# Shaping a minibinder for a PD(D/E)XK endonuclease domain

How does a small helical protein grip a surface that mixes positive charges, polar groups and a few greasy side chains? Covering a polar group strips away its water, a cost that the binder must repay with a well-placed partner. That is the problem posed by this site on a PD(D/E)XK endonuclease domain-containing protein from Acidobacteriota.

The target sequence: MDNRAGRAGKKLRNDEVEGRRFGNCKQRGEWAELCFMARAAGIGLCVCKPYGDSAQYDVGIEDGGRLLRVQIKSTTYSRDGAFTCNVVGRGRKGYVAGVVDFFAIYLVPMNVWYILPFKALAGTVSLQFAPERVGHKYQAYMEAWHLLRAGG

The starting binder, 77 residues long: MSKREEEFKAAIDNFAVALIDGDFTEAVEAAVMYGFSEEEILEAFEIARVLVGNEGDIEERKEEIREAFKAAKEAQQ

Here is the predicted structure of the unmutated complex.
Amino acid sequence: MDNRAGRAGKKLRNDEVEGRRFGNCKQRGEWAELCFMARAAGIGLCVCKPYGDSAQYDVGIEDGGRLLRVQIKSTTYSRDGAFTCNVVGRGRKGYVAGVVDFFAIYLVPMNVWYILPFKALAGTVSLQFAPERVGHKYQAYMEAWHLLRAGG
Amino acid sequence: MSKREEEFKAAIDNFAVALIDGDFTEAVEAAVMYGFSEEEILEAFEIARVLVGNEGDIEERKEEIREAFKAAKEAQQ
Repeated sequence: MDNRAGRAGKKLRNDEVEGRRFGNCKQRGEWAELCFMARAAGIGLCVCKPYGDSAQYDVGIEDGGRLLRVQIKSTTYSRDGAFTCNVVGRGRKGYVAGVVDFFAIYLVPMNVWYILPFKALAGTVSLQFAPERVGHKYQAYMEAWHLLRAGG
Repeated sequence: MSKREEEFKAAIDNFAVALIDGDFTEAVEAAVMYGFSEEEILEAFEIARVLVGNEGDIEERKEEIREAFKAAKEAQQ
């Protein structure tokens, strides 16, 4: 069976990923956020959620007296073994600079997280992840939860 | 594959994600940063529609893309 993410466009129902179904992309995003928080908490990180919906990041990780601001993205789309996530990295400009410390990218069909510091995305206009290729561009960030323990 | 061809392929994939997510803002911004014209952006969108099997309201989506392109181009100035 091929990678359902690449074939399931806007009519995507994520029914081959552990039997889950999403009514829309907002539900998928909310679910991915819950998964991130549960996983982070399960490995002993202090998880914080900003109050309201005016914050420019999704989840905070408190560690060593610092609050790391995490933006969470998920994707179900792949082509030729590479998953695409729409994130426009603006470097040190204003979009995510000084507001987000990390991106956490969830490849839903693979059940794989990439934990990327903001600097790793500077100047990038398209993110692609190929978790099954040895030496792929972001391999070092695959399941890199240790990066969220910056204060140690 | 040339750098330009790789950029266009990436634009197609960004629009495929946008079709799934229902939000074209980032896909259009990326395409503008690559230097693609409105015509090229709409072409990438049409290819993405075929790839993901999307049968939504094509004209409504194209108008949304045109509006996002205009906004992204004005922001460059």

Every structure and binding outcome here comes from computation, not from measurement.

At the start, the binder's helix 1 lies across target strands bearing Tyr77, Thr84 and Asn86, while helix 2 reaches target Val88 and Val125. Each trial makes several changes to the running best and is compared with it. Changes always refer to the binder.

## Helices 1 and 2 around target Asn86 and Val125

What happens with Val17→Phe, Glu26→Lys and Ala27→Ser? Predicted affinity is far lower, and no reliable complex emerges. Binder Val17 sits among target Tyr77, Thr84 and Asn86, where a ring may not fit. Lys26 also puts a positive charge where glutamate pairs with target Lys73. Ala27 only grazes target Asn86 to begin with.

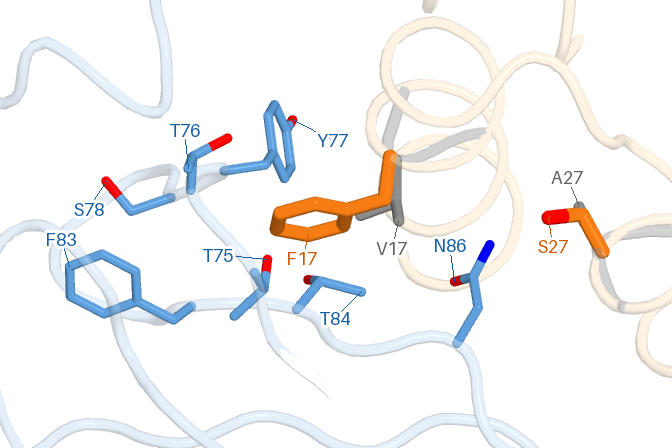
Val17→Phe and Ala27→Ser overlaid on the earlier pose near target Tyr77, Thr84 and Asn86, with old side chains gray, new ones orange and target residues blue. Each close-up shows one of several predicted models, with close polar atoms joined by dashes; some don't hold up in repeat predictions, and the text doesn't count them.

How do Ile12→Lys and Ala30→Asp fare? The variant is far inferior by the score, with its placement uncertain. Binder Ile12 has no lasting target contact, but Ala30 rests against target Val125. A carboxylate beside that hydrocarbon could lose water without gaining a partner.

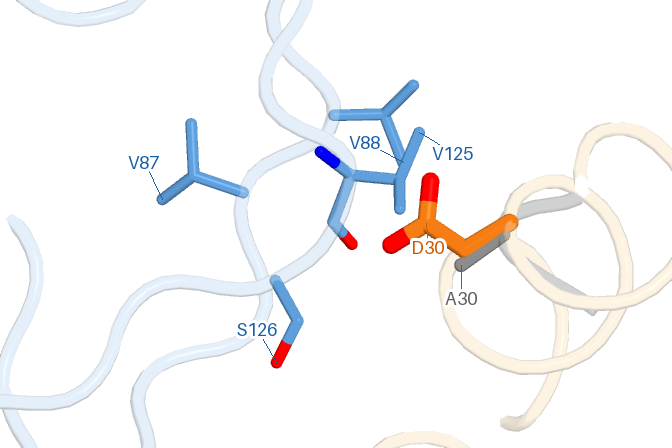
Ala30→Asp laid onto the earlier pose near target Val88 and Val125.

## The end of helix 1 and target Arg28

What comes of Asp21→Glu, Tyr34→Phe and Asn54→Gln? Predicted affinity is lower. Binder Glu21 keeps the contact with target Cys25 and the salt bridge to Arg28, Phe34 still meets target Val125, and loop position 54 still has no steady partner. These contacts do not explain the decline.

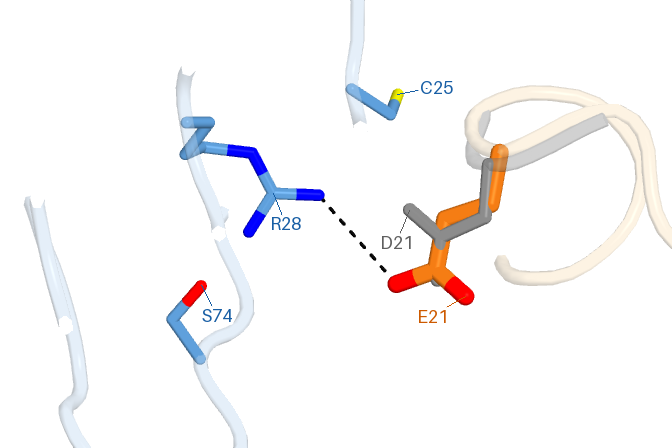
Asp21→Glu with target Cys25 and Arg28.

And Leu19→Thr, Asp21→Arg and Glu26→Gln? By the score this design is far inferior, and it has no dependable pose. Binder Arg21 would face target Arg28, plausibly turning attraction into repulsion. Gln26 lacks the charge that pairs with target Lys73, while Leu19 has no regular target contact to lose.

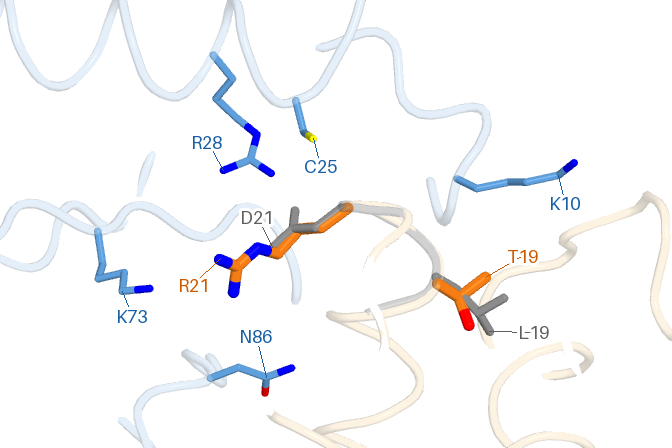
Asp21→Arg and Leu19→Thr superimposed on the earlier pose, with target Cys25, Arg28 and Lys73.

## The middle of helix 1

What do Asn14→Gln, Ala30→Gly and Leu51→Val do? They give a lower predicted affinity. Binder Gln14 keeps the backbone hydrogen bond to target Asn86 but loses the bond to Ser126, perhaps because its amide sits farther out. Gly30 hardly reaches target Val125, and glycine tends to loosen helices. In helix 3, position 51 trades target Arg79 for Tyr77.

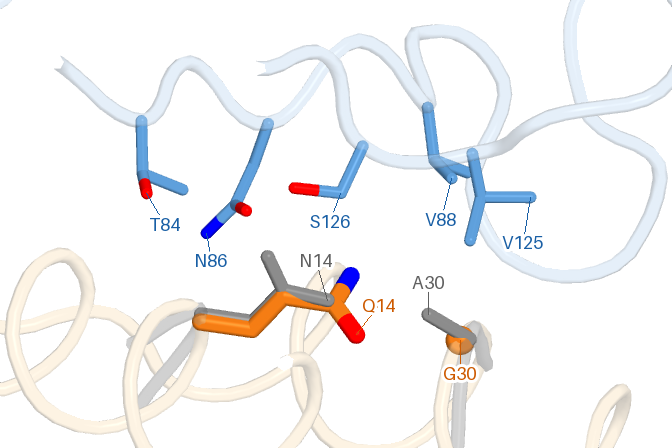
Asn14→Gln and Ala30→Gly near target Asn86, Val125 and Ser126.

Where do Lys9→Asp, Asn14→Met and Asn54→Ser lead? Predicted affinity ends up much lower, and the binder cannot be placed reliably. Methionine has no amide to reproduce binder Asn14's hydrogen bond with target Ser126, which may contribute. Lys9 only brushes target Arg79, and Asn54 holds no steady contact.

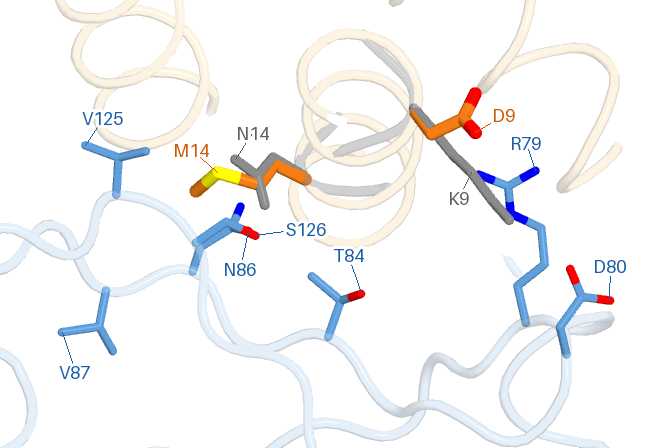
Asn14→Met and Lys9→Asp on the earlier pose, near target Arg79, Asn86 and Ser126.

What about Asn14→Gln with Val17→Gln? The pair is far inferior by the score. The binder shifts, with Gln17 leaving target Thr84 and Asn86 to hydrogen-bond with Thr75, Thr76 and the Tyr77 backbone. Binder position 14 loses its bonds to target Asn86 and Ser126. Binder Asp13 exchanges its bonds to target Tyr77 and Gln128 for one to Thr84, and Ala30 leaves target Val125. The new polar contacts apparently fail to repay the disruption.

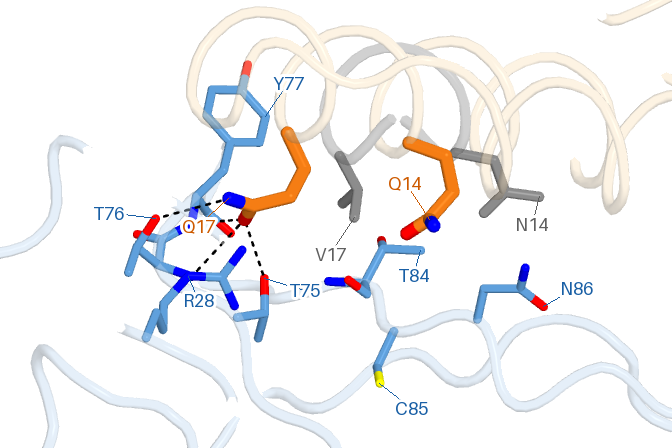
Val17→Gln and Asn14→Gln with target Thr75, Thr76, Tyr77 and Asn86.

What is the effect of Ala16→Ile and Ile20→Leu? Predicted affinity comes out lower. Binder Ile16 keeps alanine's contact with target Tyr77, but Leu20 leaves the ring and makes a backbone hydrogen bond to target Asn14. Binder Asp13 loses target Gln128, Asp21 loses Cys25, and Val52 loses Tyr77. The losses seem to outweigh the gain, though neither change is isolated.

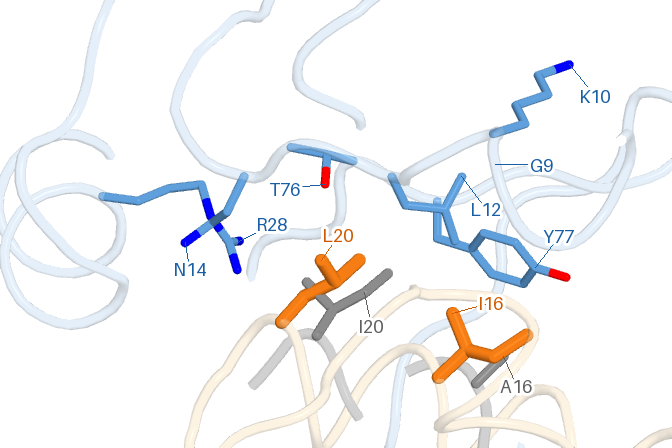
Ile20→Leu and Ala16→Ile near target Asn14 and Tyr77.

## Helix 1 beside target Arg79 and Gln128

How does the binder respond to Lys9→Ser, Ala10→Phe and Asn54→Ser? It is far inferior by the score, and no convincing pose is found. Binder Lys9 and Ala10 only skim target Arg79 and Ser126, respectively, and Asn54 has no regular partner. A rigid ring at position 10 might be hard to accommodate, but such faint contacts settle little.

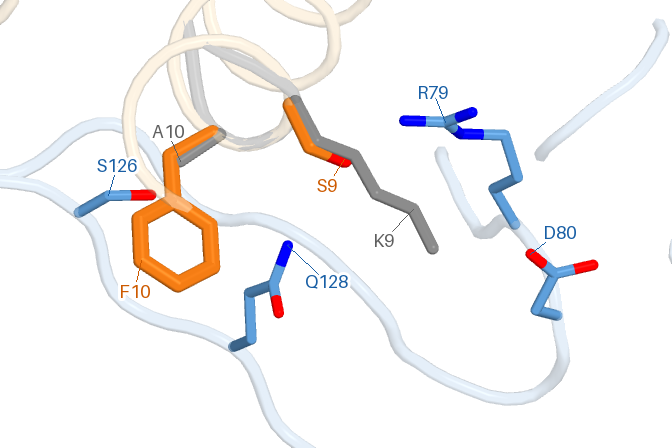
Lys9→Ser and Ala10→Phe laid over the earlier pose, near target Arg79, Ser126 and Gln128.

What follows from Lys9→Gln and Ala10→Leu? Predicted affinity is higher, and this becomes the running best. Binder Gln9 settles against target Arg79, while Leu10 reaches both Ser126 and Gln128. Binder Asp13 gains close contact with target Arg79 and Tyr34 a hydrogen bond to target Ser126, although Ala30 leaves target Val125. Removing a positive charge near arginine and filling space with a flexible hydrocarbon could both help.

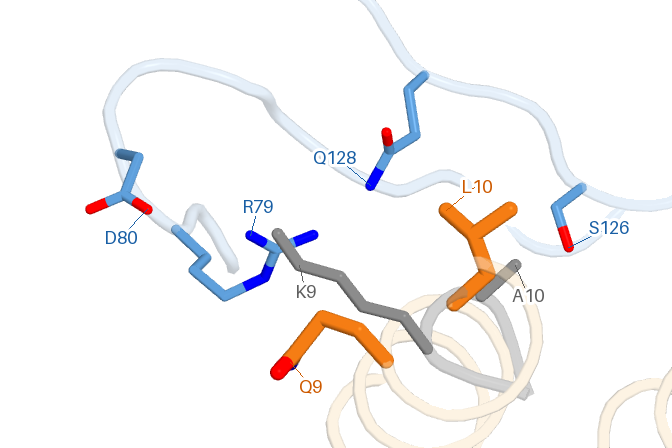
Lys9→Gln and Ala10→Leu with target Arg79, Ser126 and Gln128.

With Gln9 and Leu10 carried forward, what do Asp13→Asn, Asp21→Arg and Ala71→Ile bring? A far lower predicted affinity results, with no trustworthy pose. Binder Asp13 hydrogen-bonds to target Tyr77 and Gln128 and forms a salt bridge with Arg79, which neutral asparagine cannot do. Arg21 again sets like charge against target Arg28, so both changes are suspects. Ala71, in helix 4, has no steady target contact.

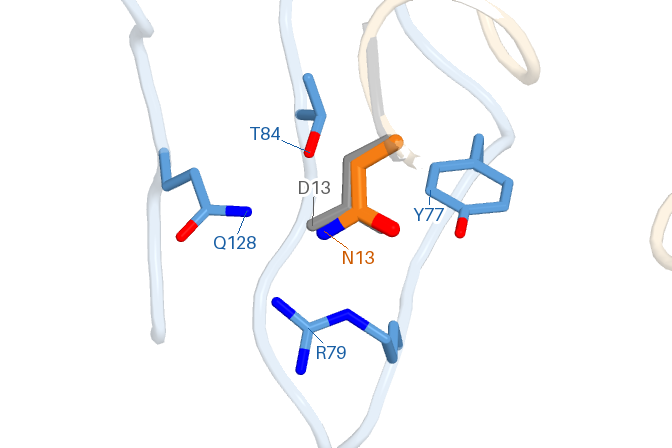
Asp13→Asn overlaid on the earlier pose, with target Tyr77, Arg79 and Gln128.

## Helix 2 and the target loop around Arg90

How do Ala16→Glu, Glu29→Asn and Glu55→Met turn out? The design is far inferior by the score, its position unresolved. Binder Glu16 would press a charge against the ring of target Tyr77. In the running best, Glu29 touches target Gly91 and Arg92 and hydrogen-bonds to the latter's backbone, so a shorter, neutral asparagine may suit this basic loop less well. Glu55 makes no lasting contact.

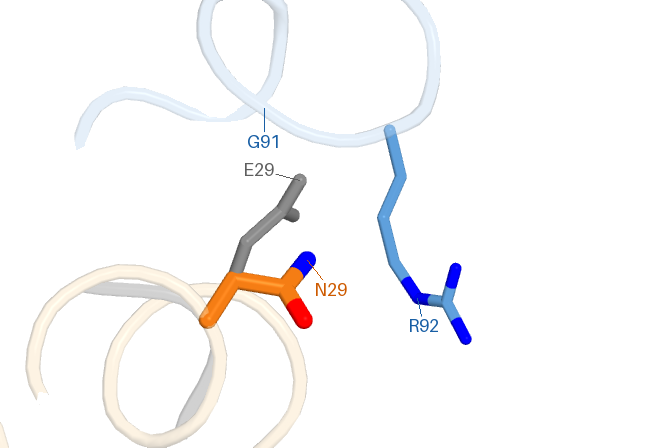
Glu29→Asn placed on the earlier pose beside target Gly91 and Arg92.

What results from Ala16→Ile, Glu26→Ala and Glu29→Asp? This variant is superior by the score and takes over as the running best. The pose shifts: binder Ala26 gives up glutamate's hydrogen bond to the target Val88 backbone but nestles among Asn86, Val88 and Val125. Binder Asp29 forms a salt bridge with target Arg92 and touches Val125, while Ile16 stays against Tyr77.

Nearby, binder Gly22 gains a backbone hydrogen bond to target Arg90, Asp23 meets Gly89, and Ile20 moves from target Tyr77 to Asn14. Binder Asp13 loses its bond to target Gln128, and Tyr34 leaves Val125. Shorter side chains on helix 2 may let the binder approach the target loop more closely, but no single change can claim the gain.

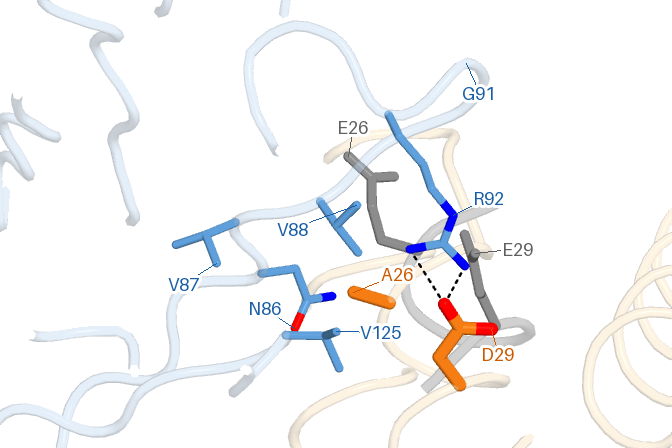
Glu26→Ala and Glu29→Asp with target Asn86, Val88, Arg92 and Val125.

With Ile16, Ala26 and Asp29 also retained, what happens on making Asp13→Gln and Asp23→Gln? Predicted affinity is far lower, and the arrangement of the complex is uncertain. Binder Asp13 pairs with target Arg79, and Asp23, in the loop before helix 2, pairs with Arg90 and hydrogen-bonds to its backbone. Glutamine alters both charge and reach at each site, and either could matter.

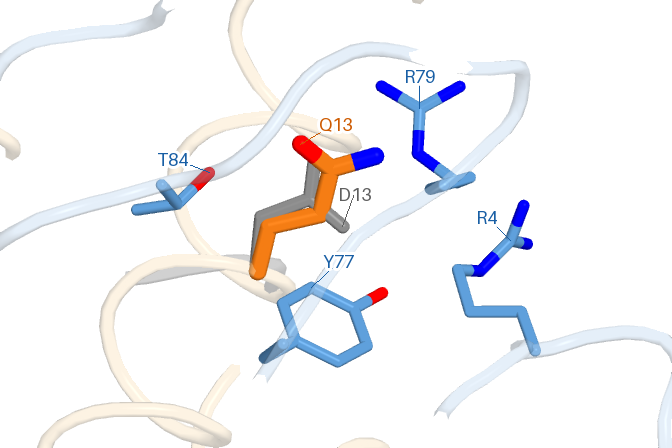
Asp13→Gln on the earlier pose, near target Tyr77 and Arg79.

## Around target Tyr77 and its flanks

What do Asp13→Glu and Val17→Ile yield? By the score the result is far inferior, with no secure pose. Each change preserves the chemistry and adds a carbon. Binder Asp13 fits between target Tyr77 and Arg79, and Val17 among Tyr77, Thr84 and Asn86, so at least one of these spots may demand an exact size.

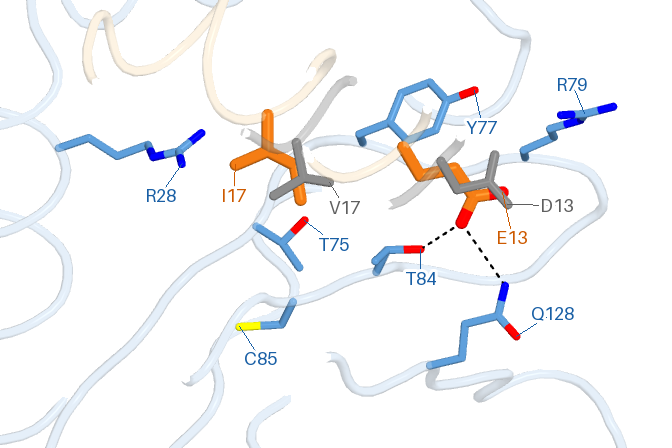
Asp13→Glu and Val17→Ile near target Tyr77, Arg79 and Thr84.

How does Val17→Gln fare alongside Ala26→Glu and Asp29→Glu? Predicted affinity is much lower. The binder shifts, and Gln17 again turns to hydrogen-bond with target Thr75, Thr76 and the Tyr77 backbone. Binder Glu26 pairs with target Lys73, but Glu29 loses the salt bridge to Arg92. Binder Asp13's bond to target Tyr77 goes, as do the backbone bonds from binder Asn14 to Asn86 and Gly22 to Arg90. Fresh contacts, including another kind of bond from binder Asn14 to target Asn86, apparently do not compensate.

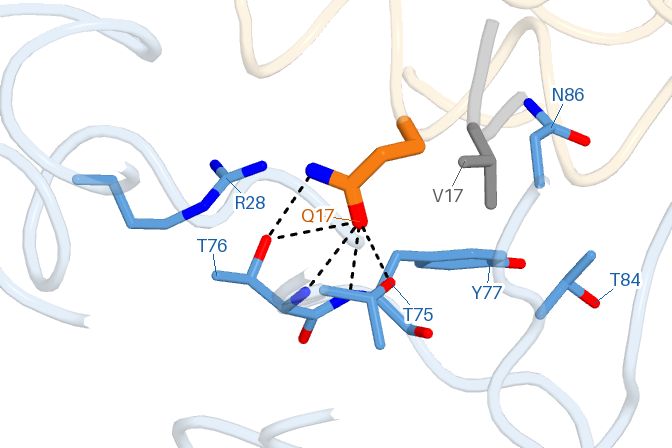
Val17→Gln with target Thr75, Thr76 and Tyr77.

What about Gln9→Trp and Ile16→Glu? The variant proves far inferior by the score and lacks a credible pose. Tryptophan adds considerable bulk where binder Gln9 meets target Arg79. Glu16 again replaces a hydrocarbon against target Tyr77 with a charge, which is probably costly to bury.

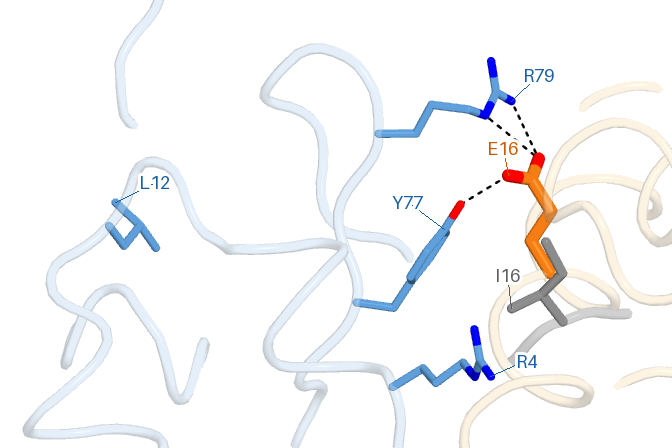
Ile16→Glu near target Tyr77 and Arg79.

And what comes of Asp13→Arg, Asp23→Glu and Leu51→Phe? Predicted affinity is far lower, with no well-defined complex. Binder Arg13 would confront target Arg79 with a like charge. Glu23 stays acidic, but its extra length could upset the fit against target Gly89 and Arg90. Leu51 has no steady target contact in the running best.

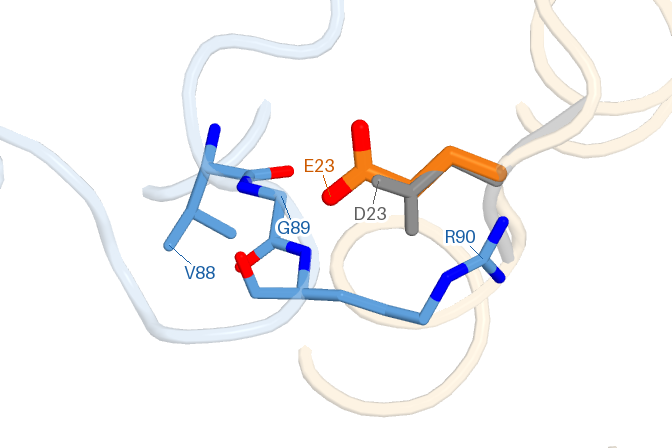
Asp23→Glu superimposed on the earlier pose beside target Gly89 and Arg90.

## The resulting interface

The best design overall carries Lys9→Gln, Ala10→Leu, Ala16→Ile, Glu26→Ala and Glu29→Asp. It is far superior to the start by the score, and its interface is predicted with confidence.

Its sequence: MSKREEEFQLAIDNFIVALIDGDFTAAVDAAVMYGFSEEEILEAFEIARVLVGNEGDIEERKEEIREAFKAAKEAQQ

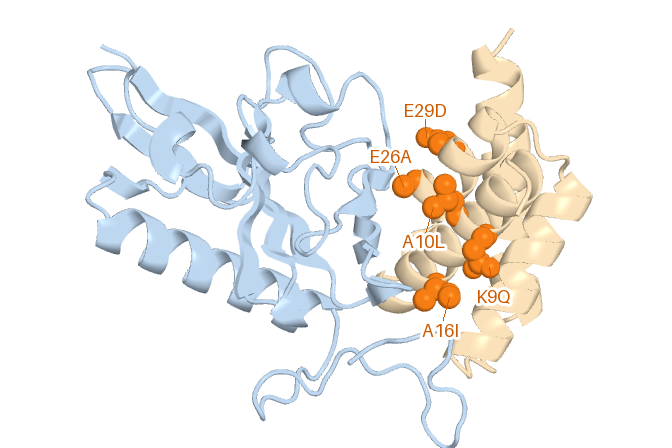
The whole final complex, with the target pale blue, the binder pale orange and side chains that differ from the start as orange spheres.

So what does this target want? Because changes come in groups, the preferences at single positions are inferences. The predictions favor short acids facing the target's arginines: binder Asp13 at Arg79, Asp21 at Arg28, Asp23 at Arg90 and Asp29 at Arg92. Between them, they favor compact hydrocarbons, with binder Val17 among target Tyr77, Thr84 and Asn86, Ile16 against Tyr77, and Ala26 beside Val88 and Val125.

Binder Asn14 supplies hydrogen bonds to target Asn86 and Ser126, while Gly22 and Thr25 help hold the Arg90 loop. At the edge, the predictions favor neutral Gln9 beside target Arg79 and Leu10 against Gln128.

They weigh against positive charge at binder positions 13 and 21, acids at 16 and 30, large rings at 9, 10 and 17, and glutamine at 14 or 17. Even lengthening an aspartate to glutamate appears only in variants with lower predicted affinity, so reach seems to matter along with charge.